Residue Replacements in a Nanobody Against a Bacterial DUF503 Protein

The target is a DUF503 domain-containing protein from Bacteria, and the binder is a nanobody; residues in each are numbered sequentially along the chain shown.

Target sequence: MLVGVLQLDLNIYQVASLKGKRAVVRKILGRLRNRFPVSAAEVGLYDSWQRAALGFSVVAVERGQIEALFEKIEAEIEGSGLADLGERRAEILSF

Starting nanobody, the first baseline: EVQLVESGGGLVQTGDSLRLSCAASGSTSSIYVMAWFRQAPGKQRELVARVSDKGIIFYADFAKVRFTISRDTAKQTVYLQMSSLRPEDTAVYYCAVNTNRGRYWGQGTQVTVSS

Computed backbone of the complex, before any changes:
């Protein structure tokens, strides 16, 4: 059994308040949860107007399945027009 | 650090084709995605296409039919073949790469499509 863990920093476009940023982050997380079989949450940068850190996890049997899923998540975020990707940390753990 | 140099932009007419290229140099071993974005005047920058080091490709809806992304891993170069160009494709086209330390941007190349 493999567990994939991904953390992505986001640069959120055109927000004027912390409340506005949180609404965009909620929209992004809602889209991703609806389309992909992942656990997802905001995990850092809570006090920034223009940045957020998102965390994701998934269970699979093959490394390639996890890697492909994370690439699709990243592409979905970039294609949304709501944020740019920043720093990325990913691990695939064997249990 | 990664440096990106775009080329191939210019002034063309509706219906023409262009091929953009972007060469990456510097610390390129950590690049896992190469991509094209565009930004029209007064508009937000938007993804055109991206390709991973494993060959997984994503296109924005407007690009799916008319544009083709490809990469030459040996040269660390990404291409965007654009065909059937329209005036609404007028924008600065930016190369971008994703690394573990973040995203790097090129300076952009202007594409102008006249009627």
């Amino acid at each position: 059994m493999l567990v994939g863990v991904l953390q992505l920093d986001l640069n959120i476009y055109q927000v004027a308040s912390l409340k506005g940023k949180r609404a965009v982050v909620r929209k992004i997380l809602g889209r991703l949860r609806n389309r992909f079989p992942v656990s997802a949450a905001e995990v850092g940068l809570y006090d920034s107007w223009q940045r957020a850190a998102l965390g994701f996890s998934v269970v699979a049997v093959e490394r390639g399945q996890i890697e492909a899923l994370f690439e699709k998540i990243e592409a979905e975020i970039e294609g949304s027009g709501l944020a740019d990707l920043g720093e990325r940390r990913a691990e695939i753990l064997s249990f | 650090e990664v440096q990106l140099v775009e080329s191939g932009g210019g002034l063309v007419q509706t219906g023409d084709s262009l091929r953009l290229s972007c060469a990456a140099s510097g610390s390129t071993s950590s690049i896992y995605v190469m991509a094209w974005f565009r930004q029209a005047p007064g508009k937000q920058r938007e993804l055109v296409a991206r390709v991973s080091d494993k060959g997984i490709i994503f296109y924005a809806d407007f690009a799916k039919v008319r544009f083709t992304i490809s990469r030459d891993t040996a040269k660390q170069t990404v291409y965007l073949q654009m065909s059937s160009l329209r005036p609404e494709d007028t924008a600065v086209y930016y190369c971008a790469v994703n690394t573990n330390r973040g995203r790097y941007w090129g300076q952009g190349t202007q594409v102008t499509v006249s009627s």

Everything said here about structure or binding is a computed prediction; none of it was measured in a laboratory.

The first mutant combined D53→K in the binder's CDR2 with R101→Y and R103→W in its CDR3. It was predicted to bind far more weakly, so the starting design remained the baseline. There, D53 lay near the target's E71, an unfavorable pairing of like charges, while R103 formed a salt bridge with the target's E78 and R101 made only slight contact with E87. The model found no reliable placement for the mutant. Tryptophan cannot replace arginine's positive charge beside E78, which may have contributed, but the three replacements cannot be separated.

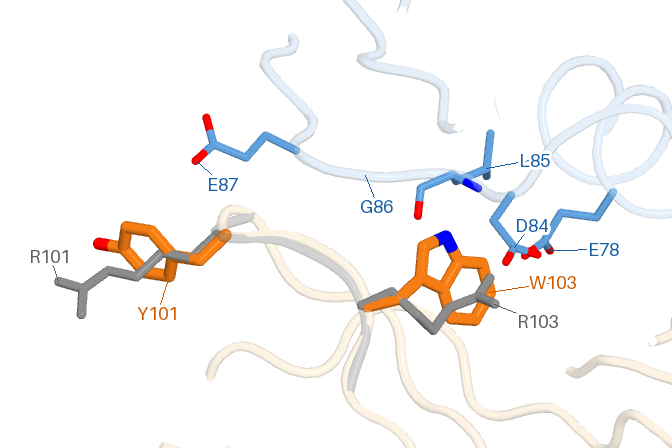
Close-up of R101→Y and R103→W laid onto the earlier design's pose, with old side chains gray, new ones orange, and the target's E78, D84, L85, G86 and E87 blue. Dashes in these pictures mark polar contacts in a single prediction; only those that persist from model to model count as bonds in the text.

The next mutant joined F58→L in CDR2 to R101→W and R103→W in CDR3. The set was predicted to be very harmful, and the baseline stood. F58 had rested against the target's A75, and leucine would have kept that side chain nonpolar. Again no dependable pose emerged. The loss of positive charge at 103, opposite E78, is a plausible factor, though not an isolated one.

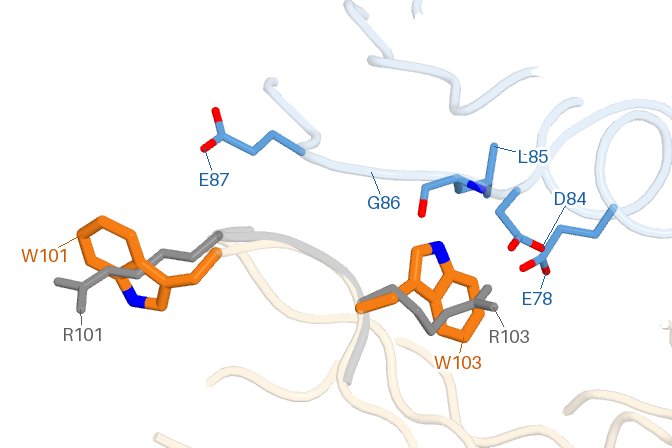
Close-up of R101→W and R103→W laid onto the earlier design's pose, with the target's E78, D84, L85, G86 and E87.

F58→R was then tried alone. This mutant was predicted to bind more weakly than the baseline, which was kept. The replacement exchanged an aromatic ring touching the target's A75 for a long, positively charged chain, and the model could not place it with confidence. Perhaps the charge found no settled partner in this setting.

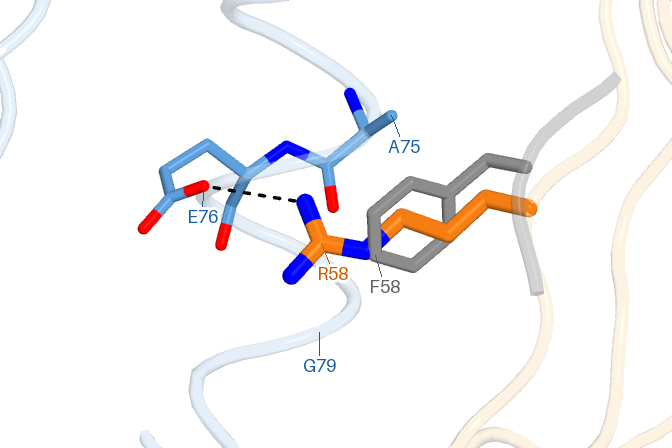
Close-up of F58→R, with the target's A75, E76 and G79.

In CDR1, Y32→E replaced a tyrosine that lay against the target's R88. The change was predicted to be very harmful, leaving the baseline as it was. Glutamate's charge is opposite to that of R88, yet no trustworthy pose resulted. Losing the aromatic ring probably cost more than the new charge could repay.

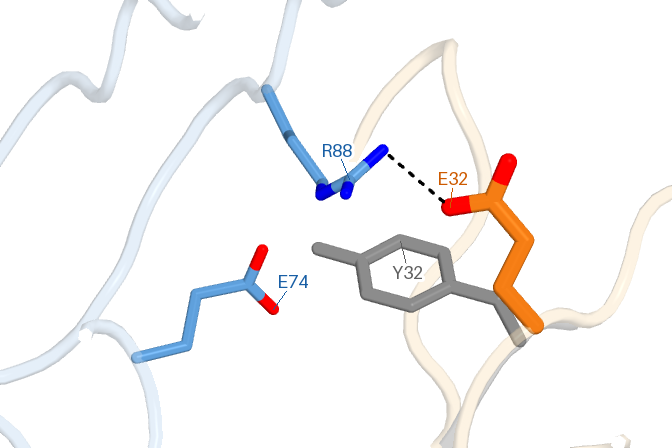
Close-up of Y32→E, with the target's E74 and R88.

Another mutant carried Y32→W in CDR1 with R50→V and I56→F in CDR2. It was predicted to bind far more weakly, and the baseline did not change. Tryptophan and phenylalanine kept positions 32 and 56 nonpolar or aromatic, but valine removed R50's positive charge, which had paired with the target's E74 and E78. That loss may have mattered, although the model gave no firm pose and the replacements came together.

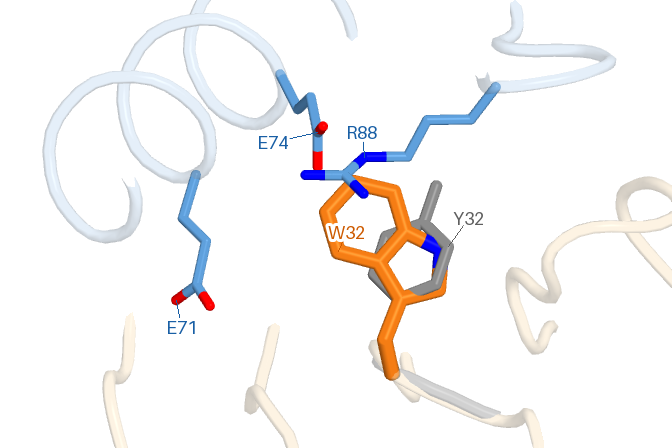
Close-up of Y32→W laid onto the earlier design's pose, with the target's E71, E74 and R88.

K54→Y in CDR2 was next combined with R101→L and G102→A in CDR3. The combination was predicted to be harmful, so it was set aside. K54 had lain along the target's E67, while R101 and G102 had only fleeting contact with the target. With no reliable pose for the mutant, the contacts do not show which replacement was responsible.

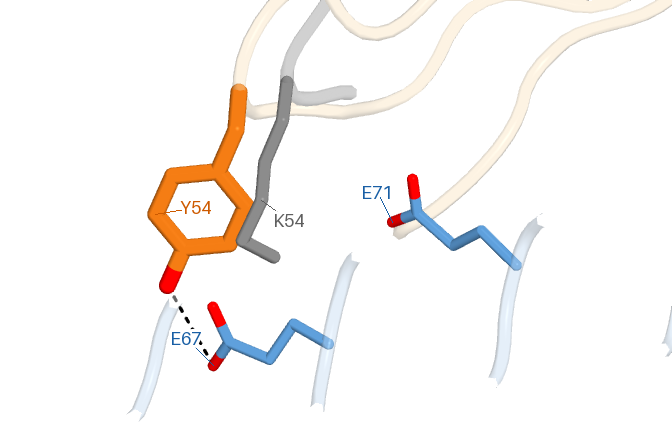
Close-up of K54→Y, with the target's E67 and E71.

The following mutant changed three CDR2 positions: S52→G + K54→Y + F58→R. It was predicted to bind far more tightly and became the new baseline. S52's hydrogen bond to the target's E71 was lost, but the backbones of D53, Y54, G55 and I56 all now bonded to E71. The ring of Y54 lay against E67 and E71, and D53 was no longer listed as a close like charge to E71. R58 kept contact with A75 and formed a salt bridge with E76, despite sitting near the target's R35. An arginine opposite a glutamate is a natural charge match, yet F58→R alone had been predicted to be harmful, so the gain belongs to the combination.

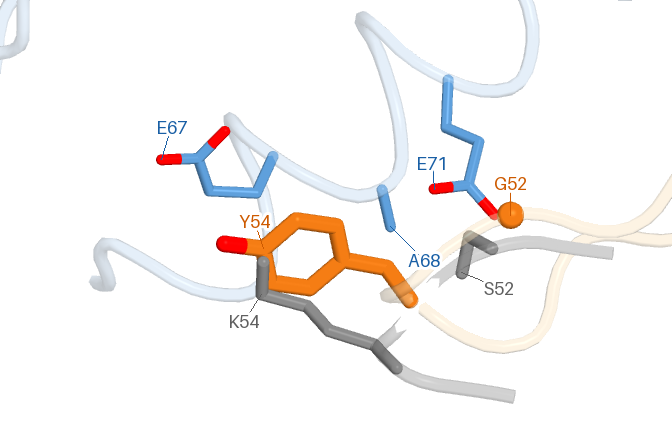
Close-up of S52→G and K54→Y, with the target's E67, A68 and E71.

On this new baseline, Y32→L revisited CDR1. The mutant was predicted to bind far more weakly, and the baseline was retained. Leucine is nonpolar but not aromatic, and it had only slight contact with the target's E71 and R88. The binder also shifted on the target, losing G55's backbone hydrogen bond to E71 and R103's salt bridge with D84. The missing ring is a likely cause.

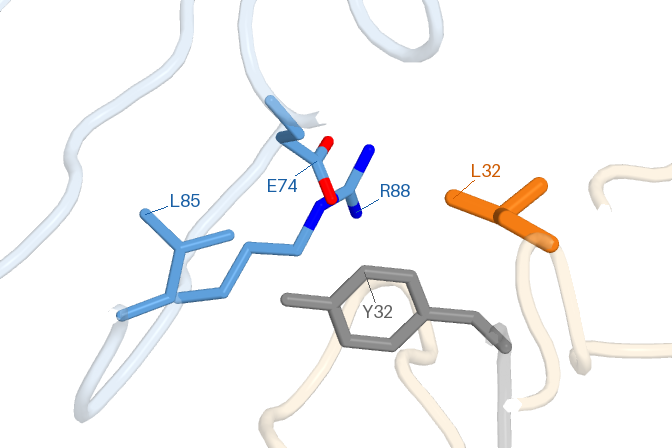
Close-up of Y32→L, with the target's E74, L85 and R88.

Y54→F in CDR2 was tested together with R101→V and G102→F in CDR3. This trio was predicted to be very harmful and was not carried forward. Phenylalanine keeps the ring of Y54 but lacks its hydroxyl group, a possible loss beside the target's acidic E67 and E71. The model offered no confident pose, however, and the bulkier residue at 102 may have been just as important.

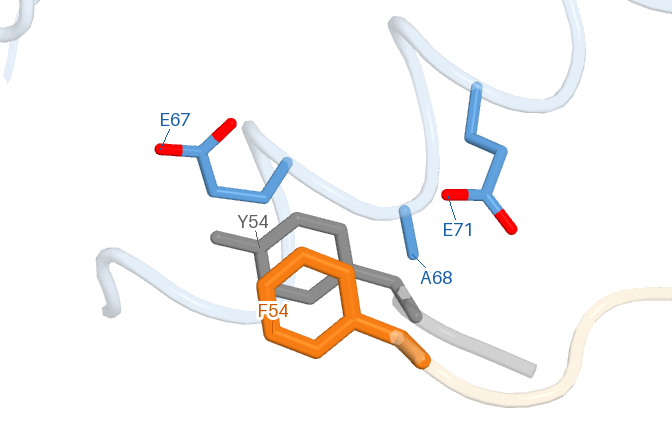
Close-up of Y54→F laid onto the earlier design's pose, with the target's E67, A68 and E71.

R103→H was a single replacement in CDR3. It was predicted to bind far more weakly, so R103 stayed in the baseline. The arginine had formed salt bridges with the target's E78 and D84; histidine kept only a hydrogen bond to E78. New contacts appeared elsewhere, including Y32 against E74 and a hydrogen bond from R50's side chain to the backbone of E74, but G55 lost its bond to E71. Histidine is mostly uncharged near neutral pH, which probably suits this acidic pair poorly.

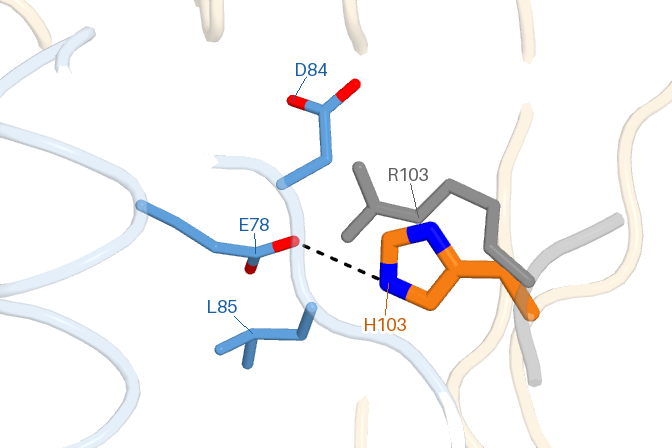
Close-up of R103→H, with the target's E78, D84 and L85.

D53→Y placed a bulky aromatic residue in CDR2. The mutant was predicted to bind more weakly, and the baseline held. The backbone hydrogen bond from position 53 to the target's E71 survived, and Y32 gained contacts with E74 and the backbone of G86. Meanwhile, R50 lost both its packing and its salt bridge with E74. That lost charge pairing may explain the decline.

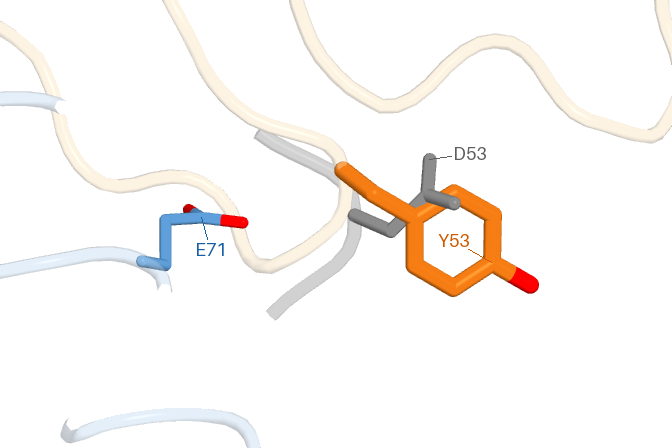
Close-up of D53→Y, with the target's E71.

R50→L in CDR2 was paired with T99→H and G102→S in CDR3. The group was predicted to be very harmful, and the baseline was unchanged. R50 had lain against the target's E74, A75 and E78 while forming salt bridges with both glutamates; T99 and G102 had barely met the target. Leucine cannot form those salt bridges, a likely handicap, though no settled pose was available and the changes were not tested apart.

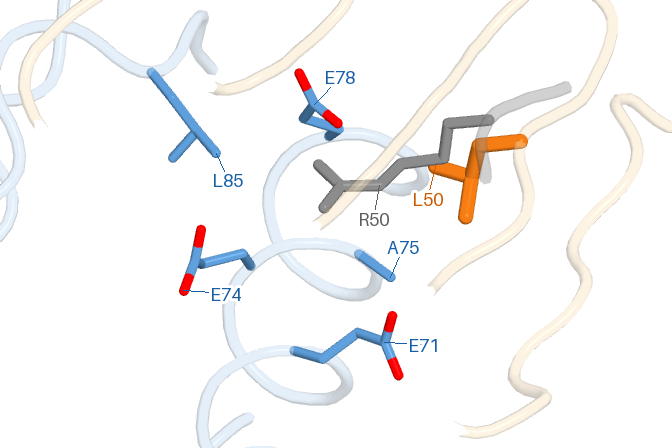
Close-up of R50→L, with the target's E71, E74, A75, E78 and L85.

I56→K then put a charged chain in place of a nonpolar one in CDR2. It was predicted to bind far more weakly, so I56 was kept. The isoleucine had rested against the target's E71 and K72 while its backbone bonded to E71. Lysine could attract E71 but would repel K72, and the model found no clear placement. That mixed environment may favor an uncharged side chain.

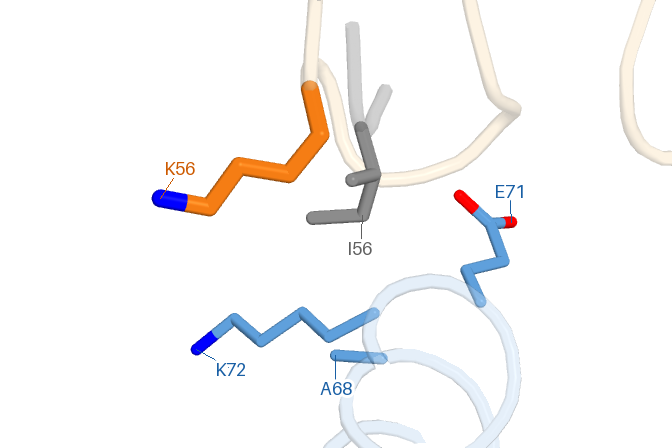
Close-up of I56→K, with the target's A68, E71 and K72.

N98→G removed a side chain in CDR3. The replacement was predicted to be harmless, with binding about the same, and the baseline was left in place. N98 had touched the target's E78 and L85 only lightly, and glycine made no steady contact. Y32 gained a contact with E74. So little had depended on N98 that its loss was probably easy to absorb.

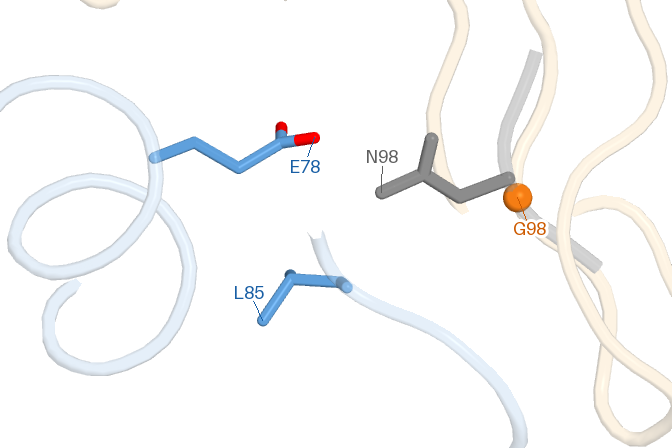
Close-up of N98→G, with the target's E78 and L85.

R103→K returned to the CDR3 position facing the acidic pair. This mutant was predicted to bind more tightly and became the baseline. Lysine kept the salt bridges with the target's E78 and D84 and also packed against D84. Retaining the positive charge while adding that contact is a reasonable explanation.

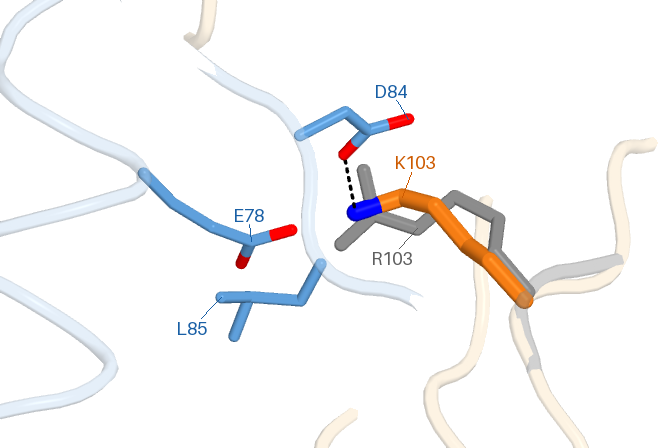
Close-up of R103→K, with the target's E78, D84 and L85.

R50→K made the same exchange of side chains in CDR2. Here it was predicted to be very harmful, and R50 was retained. The arginine had packed against the target's E74, A75 and E78 and formed a salt bridge with E78. Lysine carries the same charge, so charge alone was apparently not enough, but without a confident pose the contacts do not show what was missing.

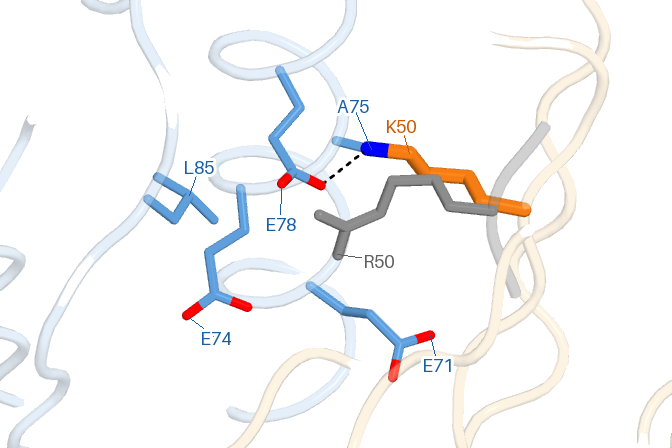
Close-up of R50→K, with the target's E71, E74, A75, E78 and L85.

V33→A trimmed a CDR1 side chain that had no steady contact with the target. It was predicted to be helpful and was carried forward. Alanine made no steady contact either. Elsewhere, K103 gained packing against E78, while R50 lost its salt bridge with that residue but still packed there. These mixed changes do not clearly explain the improvement.

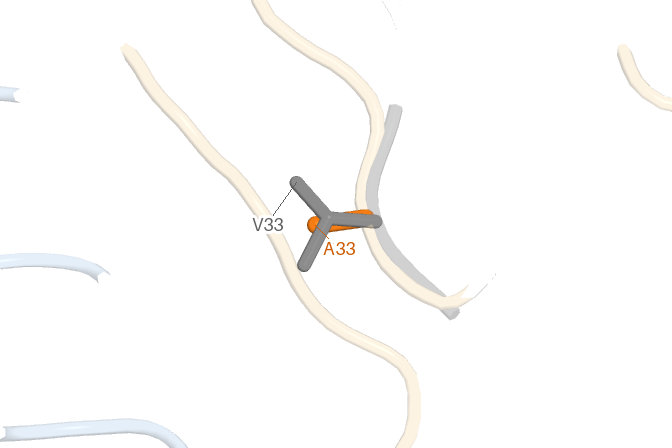
Close-up of V33→A, with no target residue close enough to be drawn.

That mutant was the overall best, predicted to bind far more tightly than the starting nanobody. It carried V33→A, S52→G, K54→Y, F58→R and R103→K.

Final nanobody: EVQLVESGGGLVQTGDSLRLSCAASGSTSSIYAMAWFRQAPGKQRELVARVGDYGIIRYADFAKVRFTISRDTAKQTVYLQMSSLRPEDTAVYYCAVNTNRGKYWGQGTQVTVSS

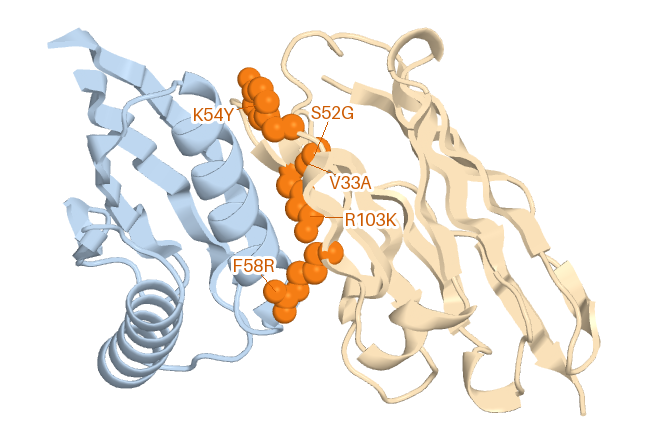
The whole final complex, with the target pale blue, the binder pale orange, and the side chains that differ from the start shown as orange spheres.

This target presents a largely acidic surface, and the predictions favor a binder that meets it with well-placed positive charge, aromatic rings and backbone hydrogen bonds. At 103, they favor lysine over arginine, facing E78 and D84; histidine was predicted to be far worse, and tryptophan appeared only in failing groups. At 50, they favor arginine specifically: even lysine was predicted to be very harmful. At 58, arginine can pair with E76, but its predicted value depended on the accompanying changes at 52 and 54.

Position 32 calls for tyrosine, beside E74 and R88. Glutamate and leucine each failed alone in the predictions, while tryptophan was never tested alone. Tyrosine at 54 suits E67 and E71 in the final design, though its contribution was not isolated. Isoleucine at 56 is favored over lysine, with phenylalanine unresolved. Around these side chains, the backbone from 53 to 56 bonds to E71; D53 is favored over tyrosine, and glycine at 52 belongs to the successful combination.

Away from the main contacts, 98 tolerates glycine and 33 favors alanine for reasons that remain unclear. Replacements at 99, 101 and 102 were tested only in groups, so they support no separate rule. The main things to avoid are losing the positive charge at 103, replacing R50, removing the ring at 32 and putting a charge at 56.